Designing an antibody Fv against an archaeal cold-shock domain

The site on this CSD domain-containing protein from the DPANN group poses a mixed chemical problem. Its strands expose a patch of phenylalanines, bordered by lysines, an arginine and several acidic residues. A binder must cover the rings while accommodating charges that are costly to take out of water. All structures and binding outcomes here are computer predictions, not measurements.

Target: MKGTVKFFNEGKGFGFIAGEDGKEYFVHKSGLKEGVTLNENDAVTFDVEEGDRGPKAANVAKEGSEAAPKSSEDKPKDPE

Starting Fv: VH: QVQLQESGPGLVKPSQTLSLTCSFSGFSLSSKYQRIGWIRQPSGKGLEWLAYINYKGETYYNPSLKSRLTISKDTSKNQVSLKITSVTAADTAVYFCARKEAIITDYWGQGTLVTVSS VL: DIQMTQSTSSLSASVGDRVTITCRASQRIGNRLAWYQQKPGKAVKLLIYYASYLDSGVPSRFSGSGSGTDYTLTISSLQQEDFATYFCQQSYDTNITFGQGTKLEIK

Co-folded model of the target and the binder:
């Protein structure tokens, strides 16, 4: 899922993400991919964790730091 | 480092107005997720939230006490003040200044005792 | 408003004991629950937020659990410095409310 960081408190290690679905997702520093740091308004991708524990984000990574492919084609995908 | 320090009168007579000031340092009240406010605790009893104020000066009051409370800030002095009108013995408590950041109250002052007595 | 109930007002225990303190909300609060430690003459200390996350510097013997309306603070092996009063707090509503507190005393 895509979303936008509402805020992230680095000292405490938590924040919230506004998801593209209109919901608010709690994020803890343990749910960030390795080396990721979050700032207000960062565009992110994340997995929604299921269950009764309230909406929570996992595997959070920053979006859009690499150049987007053009509409003609892109670099060939490596087979493996 | 974040610090909050309460200042109050110690003793107030019934029917008077109680005035409290919180001086803070180590941060600016500039985030929309931060509020500074007041929580009190009568001797041997639980904590009761009174009021918060945010970076824009928007105020939030405990509905059961709202008619007697006024919170304000002075950004140039890094201070937040609370007034409680028409005090009685029930307002005798330790008063804490505290910072809320979203879902947590992450920094508290040491508290100042206010006794309401004739 | 949302009432927070800690059914036990005081609890006696010995160093090394496992201690459990419970907190119940009058409605579901979406894990927007924090635990605080209070000692006389000292600033209140945040222990746990969002029901189960330890604040920085809090010893790992503290843990939080629960969801919906029922929440628990556990101290796995009580230490001398853990004798204090413990409060739960909800932040689901703008009118934040606290449990009445549970005083943990040395046996």
């Amino acid at each position: 899922m895509k979303g936008t960081v509402k805020f992230f408190n680095e000292g405490k290690g938590f924040g919230f993400i506004a998801g593209e679905d209109g919901k608010e997702y709690f994020v803890h520093k343990s749910g960030l991919k390795e080396g990721v740091t979050l700032n207000e308004n960062d565009a992110v991708t994340f997995d929604v964790e299921e269950g009764d524990r309230g909406p929570k984000a996992a595997n959070v990574a920053k979006e859009g730091s690499e150049a987007a492919p053009k509409s003609s084609e892109d670099k060939p995908k490596d087979p493996e | 480092q974040v610090q909050l320090q309460e200042s109050g009168p110690g003793l107030v007579k019934p029917s008077q107005t109680l005035s409290l000031t919180c001086s803070f340092s180590g941060f600016s009240l500039s985030s929309k997720y931060q509020r500074i406010g007041w929580i009190r605790q009568p001797s041997g009893k639980g904590l009761e939230w009174l009021a918060y104020i945010n970076y824009k000066g928007e105020t939030y009051y405990n509905p059961s006490l709202k008619s007697r409370l006024t919170i304000s800030k002075d950004t140039s002095k890094n201070q937040v003040s609370l007034k409680i009108t028409s005090v009685t013995a029930a307002d005798t408590a330790v008063y804490f200044c505290a910072r809320k950041e979203a879902i947590i109250t992450d920094y508290w002052g040491q508290g100042t005792l206010v006794t309401v007595s004739s | 408003d949302i009432q927070m109930t800690q059914s036990t007002s005081s609890l006696s225990a010995s160093v090394g004991d496992r201690v459990t303190i419970t907190c119940r909300a009058s409605q579901r609060i979406g894990n927007r629950l924090a635990w605080y430690q209070q000692k006389p003459g000292k600033a209140v200390k945040l222990l746990i937020y969002y029901a189960s996350y330890l604040d920085s510097g809090v010893p790992s013997r503290f843990s939080g659990s629960g969801s919906g309306t029922d929440y628990t603070l556990t101290i796995s092996s009580l230490q001398q410095e853990d004798f204090a009063t413990y409060f739960c707090q909800q932040s689901y509503d703008t009118n934040i409310t606290f449990g009445q507190g549970t005083k943990l005393e040395i046996k």

Binder residues carry H: for the heavy chain or L: for the light chain, and target residues have no prefix. Numbering is sequential along each chain.

At the start, H:Y33 and H:A102 lie against F7, while H:I103 and H:I104 in CDR-H3 together cover F14 and F16. L:Y49, L:Y50 and L:Y53 gather around F26. At the edges, L:D55 pairs with K12 and L:R32 with E24. Each trial modifies the baseline, the best design so far.

Trial 1 combines H:I103A, L:Y49Q and L:Y53T, and is predicted to weaken binding greatly. The variant cannot be placed reliably on the target. The original side chains cover F14, F16, F26 and H28, so lost nonpolar surface is a likely cause, though no single substitution can be blamed.

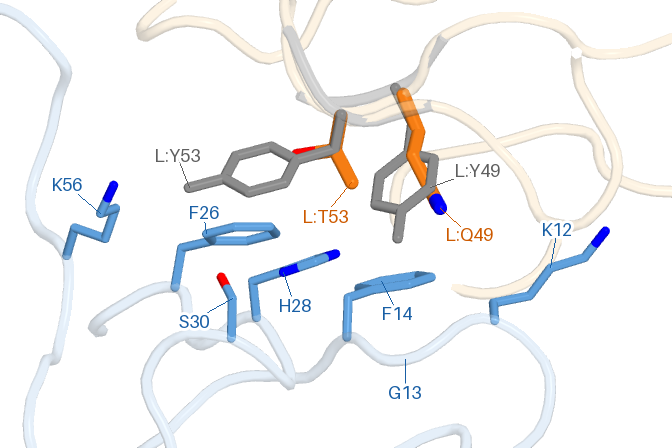
L:Y53T and L:Y49Q are overlaid on the earlier pose near F14, F26 and H28, with old side chains gray, new ones orange and target residues blue. The close-ups each come from a single predicted structure, whose polar contacts are dashed; some don't hold up in repeat predictions, and the text doesn't count them.

Trial 2, H:Y33N with L:D55Y, scores about level with the baseline and is not kept. The CDR-H1 asparagine still touches F7 but lacks the hydrogen bond to the K6 backbone. In CDR-L2, the salt bridge to K12 becomes a hydrogen bond. H:D106 now pairs with that lysine, which may compensate.

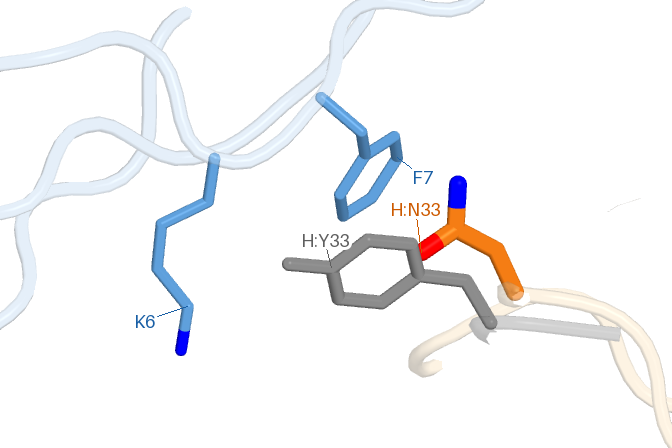
H:Y33N is shown beside K6 and F7.

Trial 3, H:Y33H with L:G30A, is computed to be favorable. Histidine keeps a ring against F7 while giving up the bond to K6, and the CDR-L1 alanine grazes R53 and G54, where glycine had no stable contact. These small changes do not clearly explain the gain. Both substitutions enter the baseline.

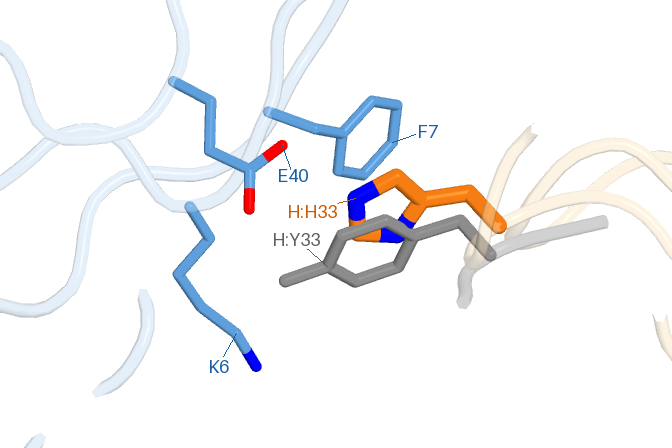
H:Y33H is shown with K6, F7 and E40.

Trial 4 brings H:K32G, L:Y50N and L:D55N, and is expected to hurt binding. Glycine removes a salt bridge to E40. L:N50 still meets F26 but loses the tyrosine's bond to the P55 backbone, and L:N55 holds K12 by a hydrogen bond alone. The pairing of L:R32 with E24 also disappears, suggesting a loss of charge complementarity. The baseline stands.

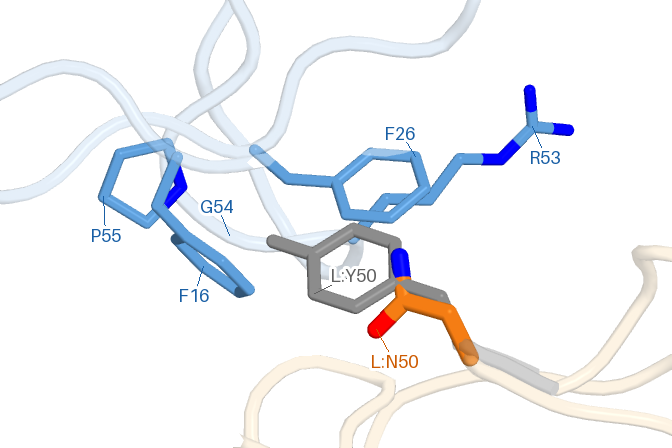
L:Y50N is shown among F16, F26 and P55.

Trial 5, H:I103F with L:D55I, scores below the baseline and is dropped. Phenylalanine reaches F26 as well as F14 and F16, but L:Y49 loses its own contact with F26. L:I55 touches K12 without balancing its charge. The larger ring may simply displace a neighbor, although its effect cannot be separated from the loss of the acid.

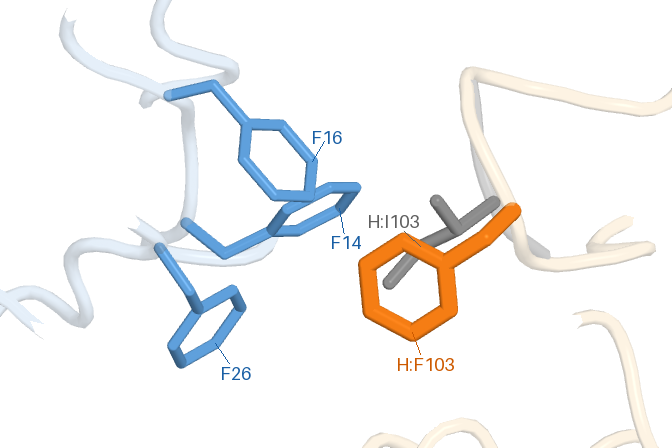
H:I103F is shown with F14, F16 and F26.

Trial 6, H:A102E with L:N31G, is predicted to strengthen binding. Glutamate keeps alanine's contact with F7 but not F14, and glycine gives up a hydrogen bond to the R53 backbone. L:Y50 shifts its bond from P55 to that backbone, H:H33 gains one to E40, and H:E101 settles against F7. The benefit may come from these neighboring adjustments. Both substitutions are carried forward.

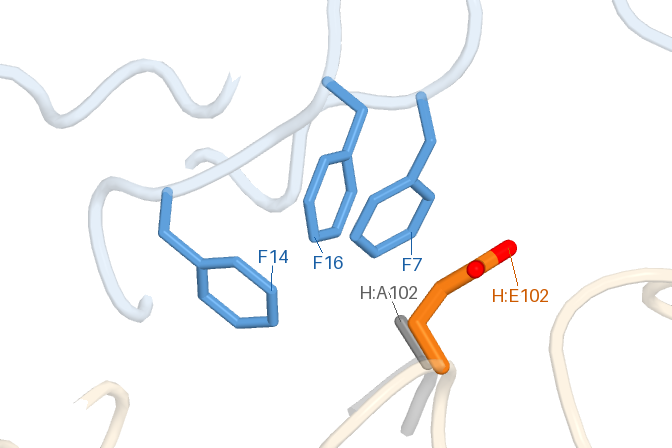
H:A102E is shown near F7, F14 and F16.

Trial 7 makes H:I103V, L:R32Y and L:Y53V, and scores far below the baseline. The first two positions still touch F16, and the third still touches F26 and H28, so the contacts explain little. The smaller valines may cover the same rings less fully. Nothing is kept.

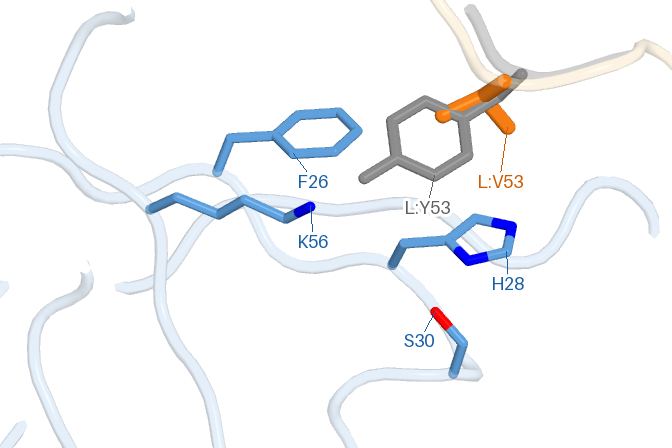
L:Y53V is shown with F26, H28 and K56.

Trial 8, H:H33W with L:Y49D, is computed to be strongly unfavorable and is discarded. No dependable complex emerges. In the baseline, the histidine spans F7 and E40, while the framework tyrosine meets F14, H28 and the K12 backbone. Tryptophan may be too bulky, and aspartate would put a charge against an aromatic surface.

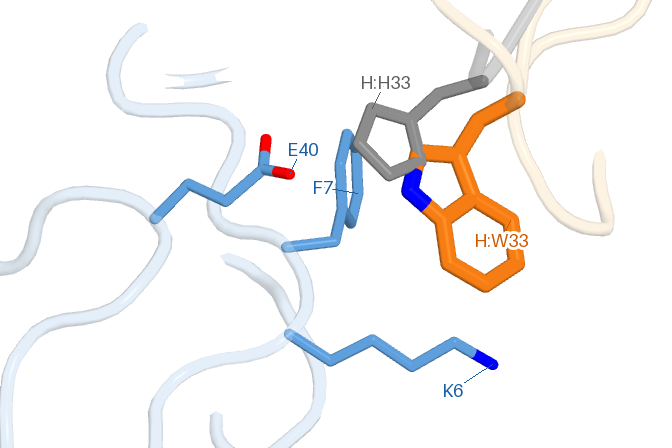
H:H33W is laid onto the earlier pose beside K6, F7 and E40.

Trial 9, with H:K32R, H:D106W and L:S56E, is expected to hurt binding badly and is set aside. The original residues engage E40, K12 and the G11 backbone, respectively, but the variant's placement is uncertain. Since arginine preserves the positive charge, the large ring near K12 or the new acid near G11 is a more plausible cause.

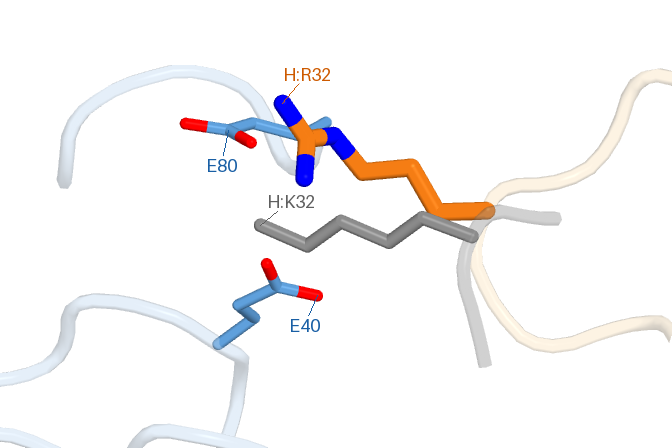
H:K32R is overlaid on the earlier pose with E40 and E80.

Trial 10, L:R28H with L:D55W, is predicted to weaken binding sharply, leaving the baseline unchanged. Salt bridges from these positions to D52 and K12 vanish, and L:Y49 loses its bond to the K12 backbone. Tryptophan rests against K12 and H:E101 takes up the lysine's charge, but this apparently does not offset the losses.

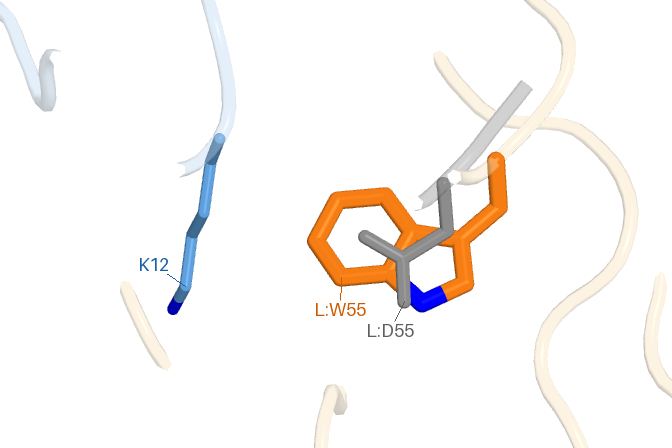
L:D55W is shown beside K12.

Trial 11 combines H:E101Y, L:S52V and L:Y53K, and scores far below the baseline, so none is retained. Its new contacts cannot be assigned with confidence. The old residues hydrogen-bond to N9 and R53 and cover F26 and H28. Valine cannot replace serine's hydroxyl, and lysine may be a poor substitute for a ring so near K56.

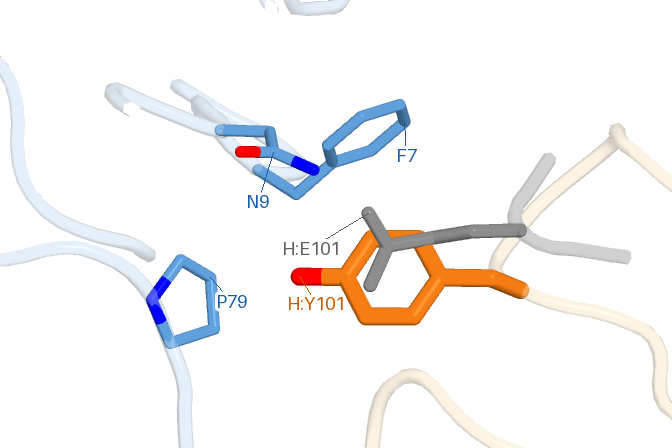
H:E101Y is shown with F7, N9 and P79.

Trial 12, with H:I104D, H:D106W and L:D55K, is computed to be highly unfavorable and is rejected. It yields no trustworthy binding geometry. All three original residues meet K12, and H:I104 also covers F14. Repulsion between the lysines and an acid facing F14 could both contribute.

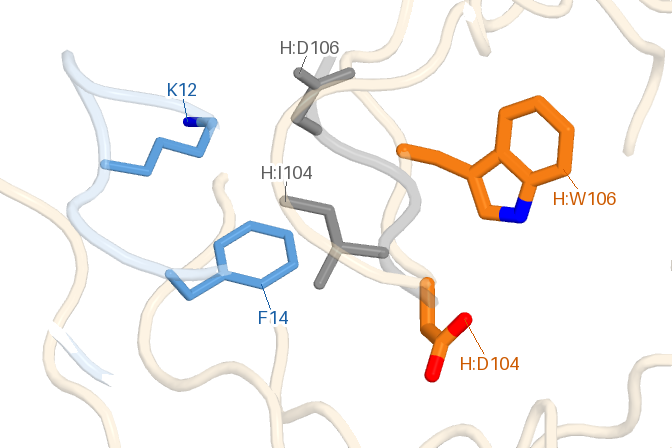
H:I104D and H:D106W are laid onto the earlier pose near K12 and F14.

Trial 13 introduces H:H33F, L:R32L and L:Y53R, and is expected to hurt binding severely. The complex is again unresolved. Phenylalanine cannot make histidine's hydrogen bond to E40, leucine shortens the side chain over F16, and arginine removes a ring from F26 and H28. Any of these might matter, and the baseline stays.

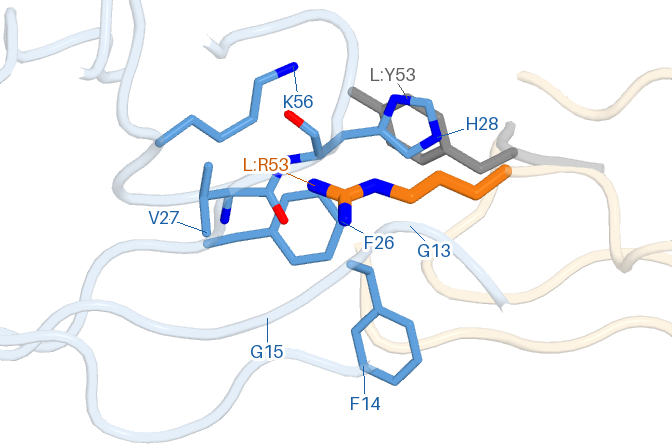
L:Y53R is overlaid on the earlier pose among F26, H28 and K56.

Trial 14, with H:E101L, L:A30G and L:S52E, scores above the baseline. Leucine exchanges a hydrogen bond to N9 for close packing and stays against F7. L:E52 replaces serine's hydrogen bond to R53 with salt bridges to R53 and K56, a plausible source of the gain, though it is not tested alone. The restored L:G30 only brushes the target, while H:D106 gains a salt bridge to K12. All three substitutions are kept.

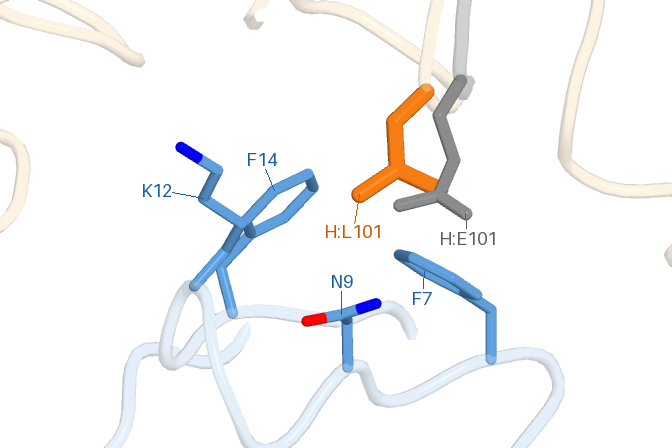
H:E101L is shown with F7, N9, K12 and F14.

Trial 15, with H:H33L, L:G30T and L:G31E, is predicted to weaken binding greatly. Leucine retains contact with F7 but loses the bond to E40, and threonine skims G54 and P55. L:E31 forms salt bridges to R53 and K56, which L:E52 already serves. Meanwhile H:L101 leaves F7 and N9, and L:Y50 loses its bond to the R53 backbone. Larger side chains in CDR-L1 may shift the fit at a cost that extra charge pairing cannot repay.

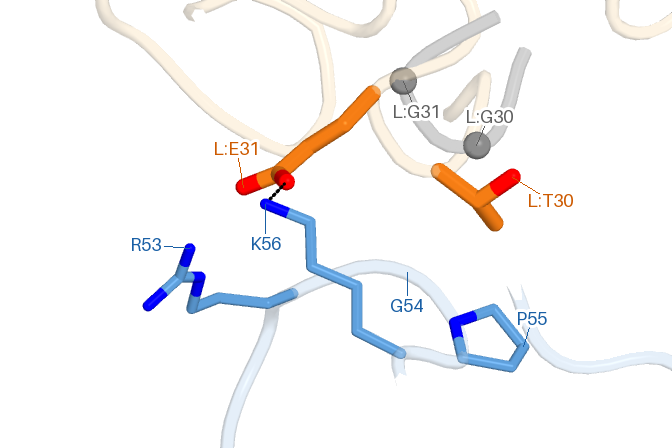
L:G31E and L:G30T are shown beside R53, G54, P55 and K56.

The best design is that of trial 14, carrying H:Y33H, H:E101L, H:A102E, L:N31G and L:S52E. It scores far above the start, and its interface is predicted with confidence.

Final Fv: VH: QVQLQESGPGLVKPSQTLSLTCSFSGFSLSSKHQRIGWIRQPSGKGLEWLAYINYKGETYYNPSLKSRLTISKDTSKNQVSLKITSVTAADTAVYFCARKLEIITDYWGQGTLVTVSS VL: DIQMTQSTSSLSASVGDRVTITCRASQRIGGRLAWYQQKPGKAVKLLIYYAEYLDSGVPSRFSGSGSGTDYTLTISSLQQEDFATYFCQQSYDTNITFGQGTKLEIK

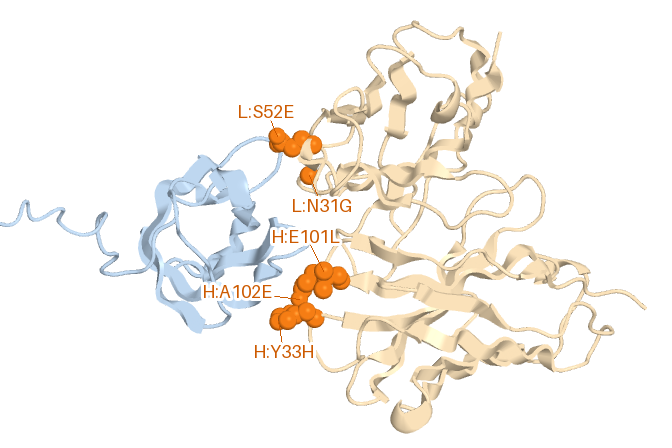
The final complex shows the target in pale blue and the binder in pale orange, with side chains that differ from the start as orange spheres.

The predictions favor a nonpolar center, with isoleucines at H:103 and H:104 over F14 and F16, and tyrosines at L:49, L:50 and L:53 around F26 and H28. Beside F7, they favor leucine at H:101, glutamate at H:102 and a histidine at H:33 that also reaches E40. At the rim they favor complementary charges: L:D55 and H:D106 for K12, L:E52 for R53 and K56, H:K32 for E40, and L:R32 for E24. Small residues suit L:30 and L:31.

They argue against replacing the central tyrosines, resizing H:I103, or putting a strongly hydrophobic residue at H:33 or tryptophan at H:106. Removing the acid at L:55 is risky, although one variant with tyrosine there holds level. Added contacts are no assurance of better predicted binding when existing ones are displaced. Because every trial changes several residues, these preferences are inferred from combinations and remain uncertain for any single position.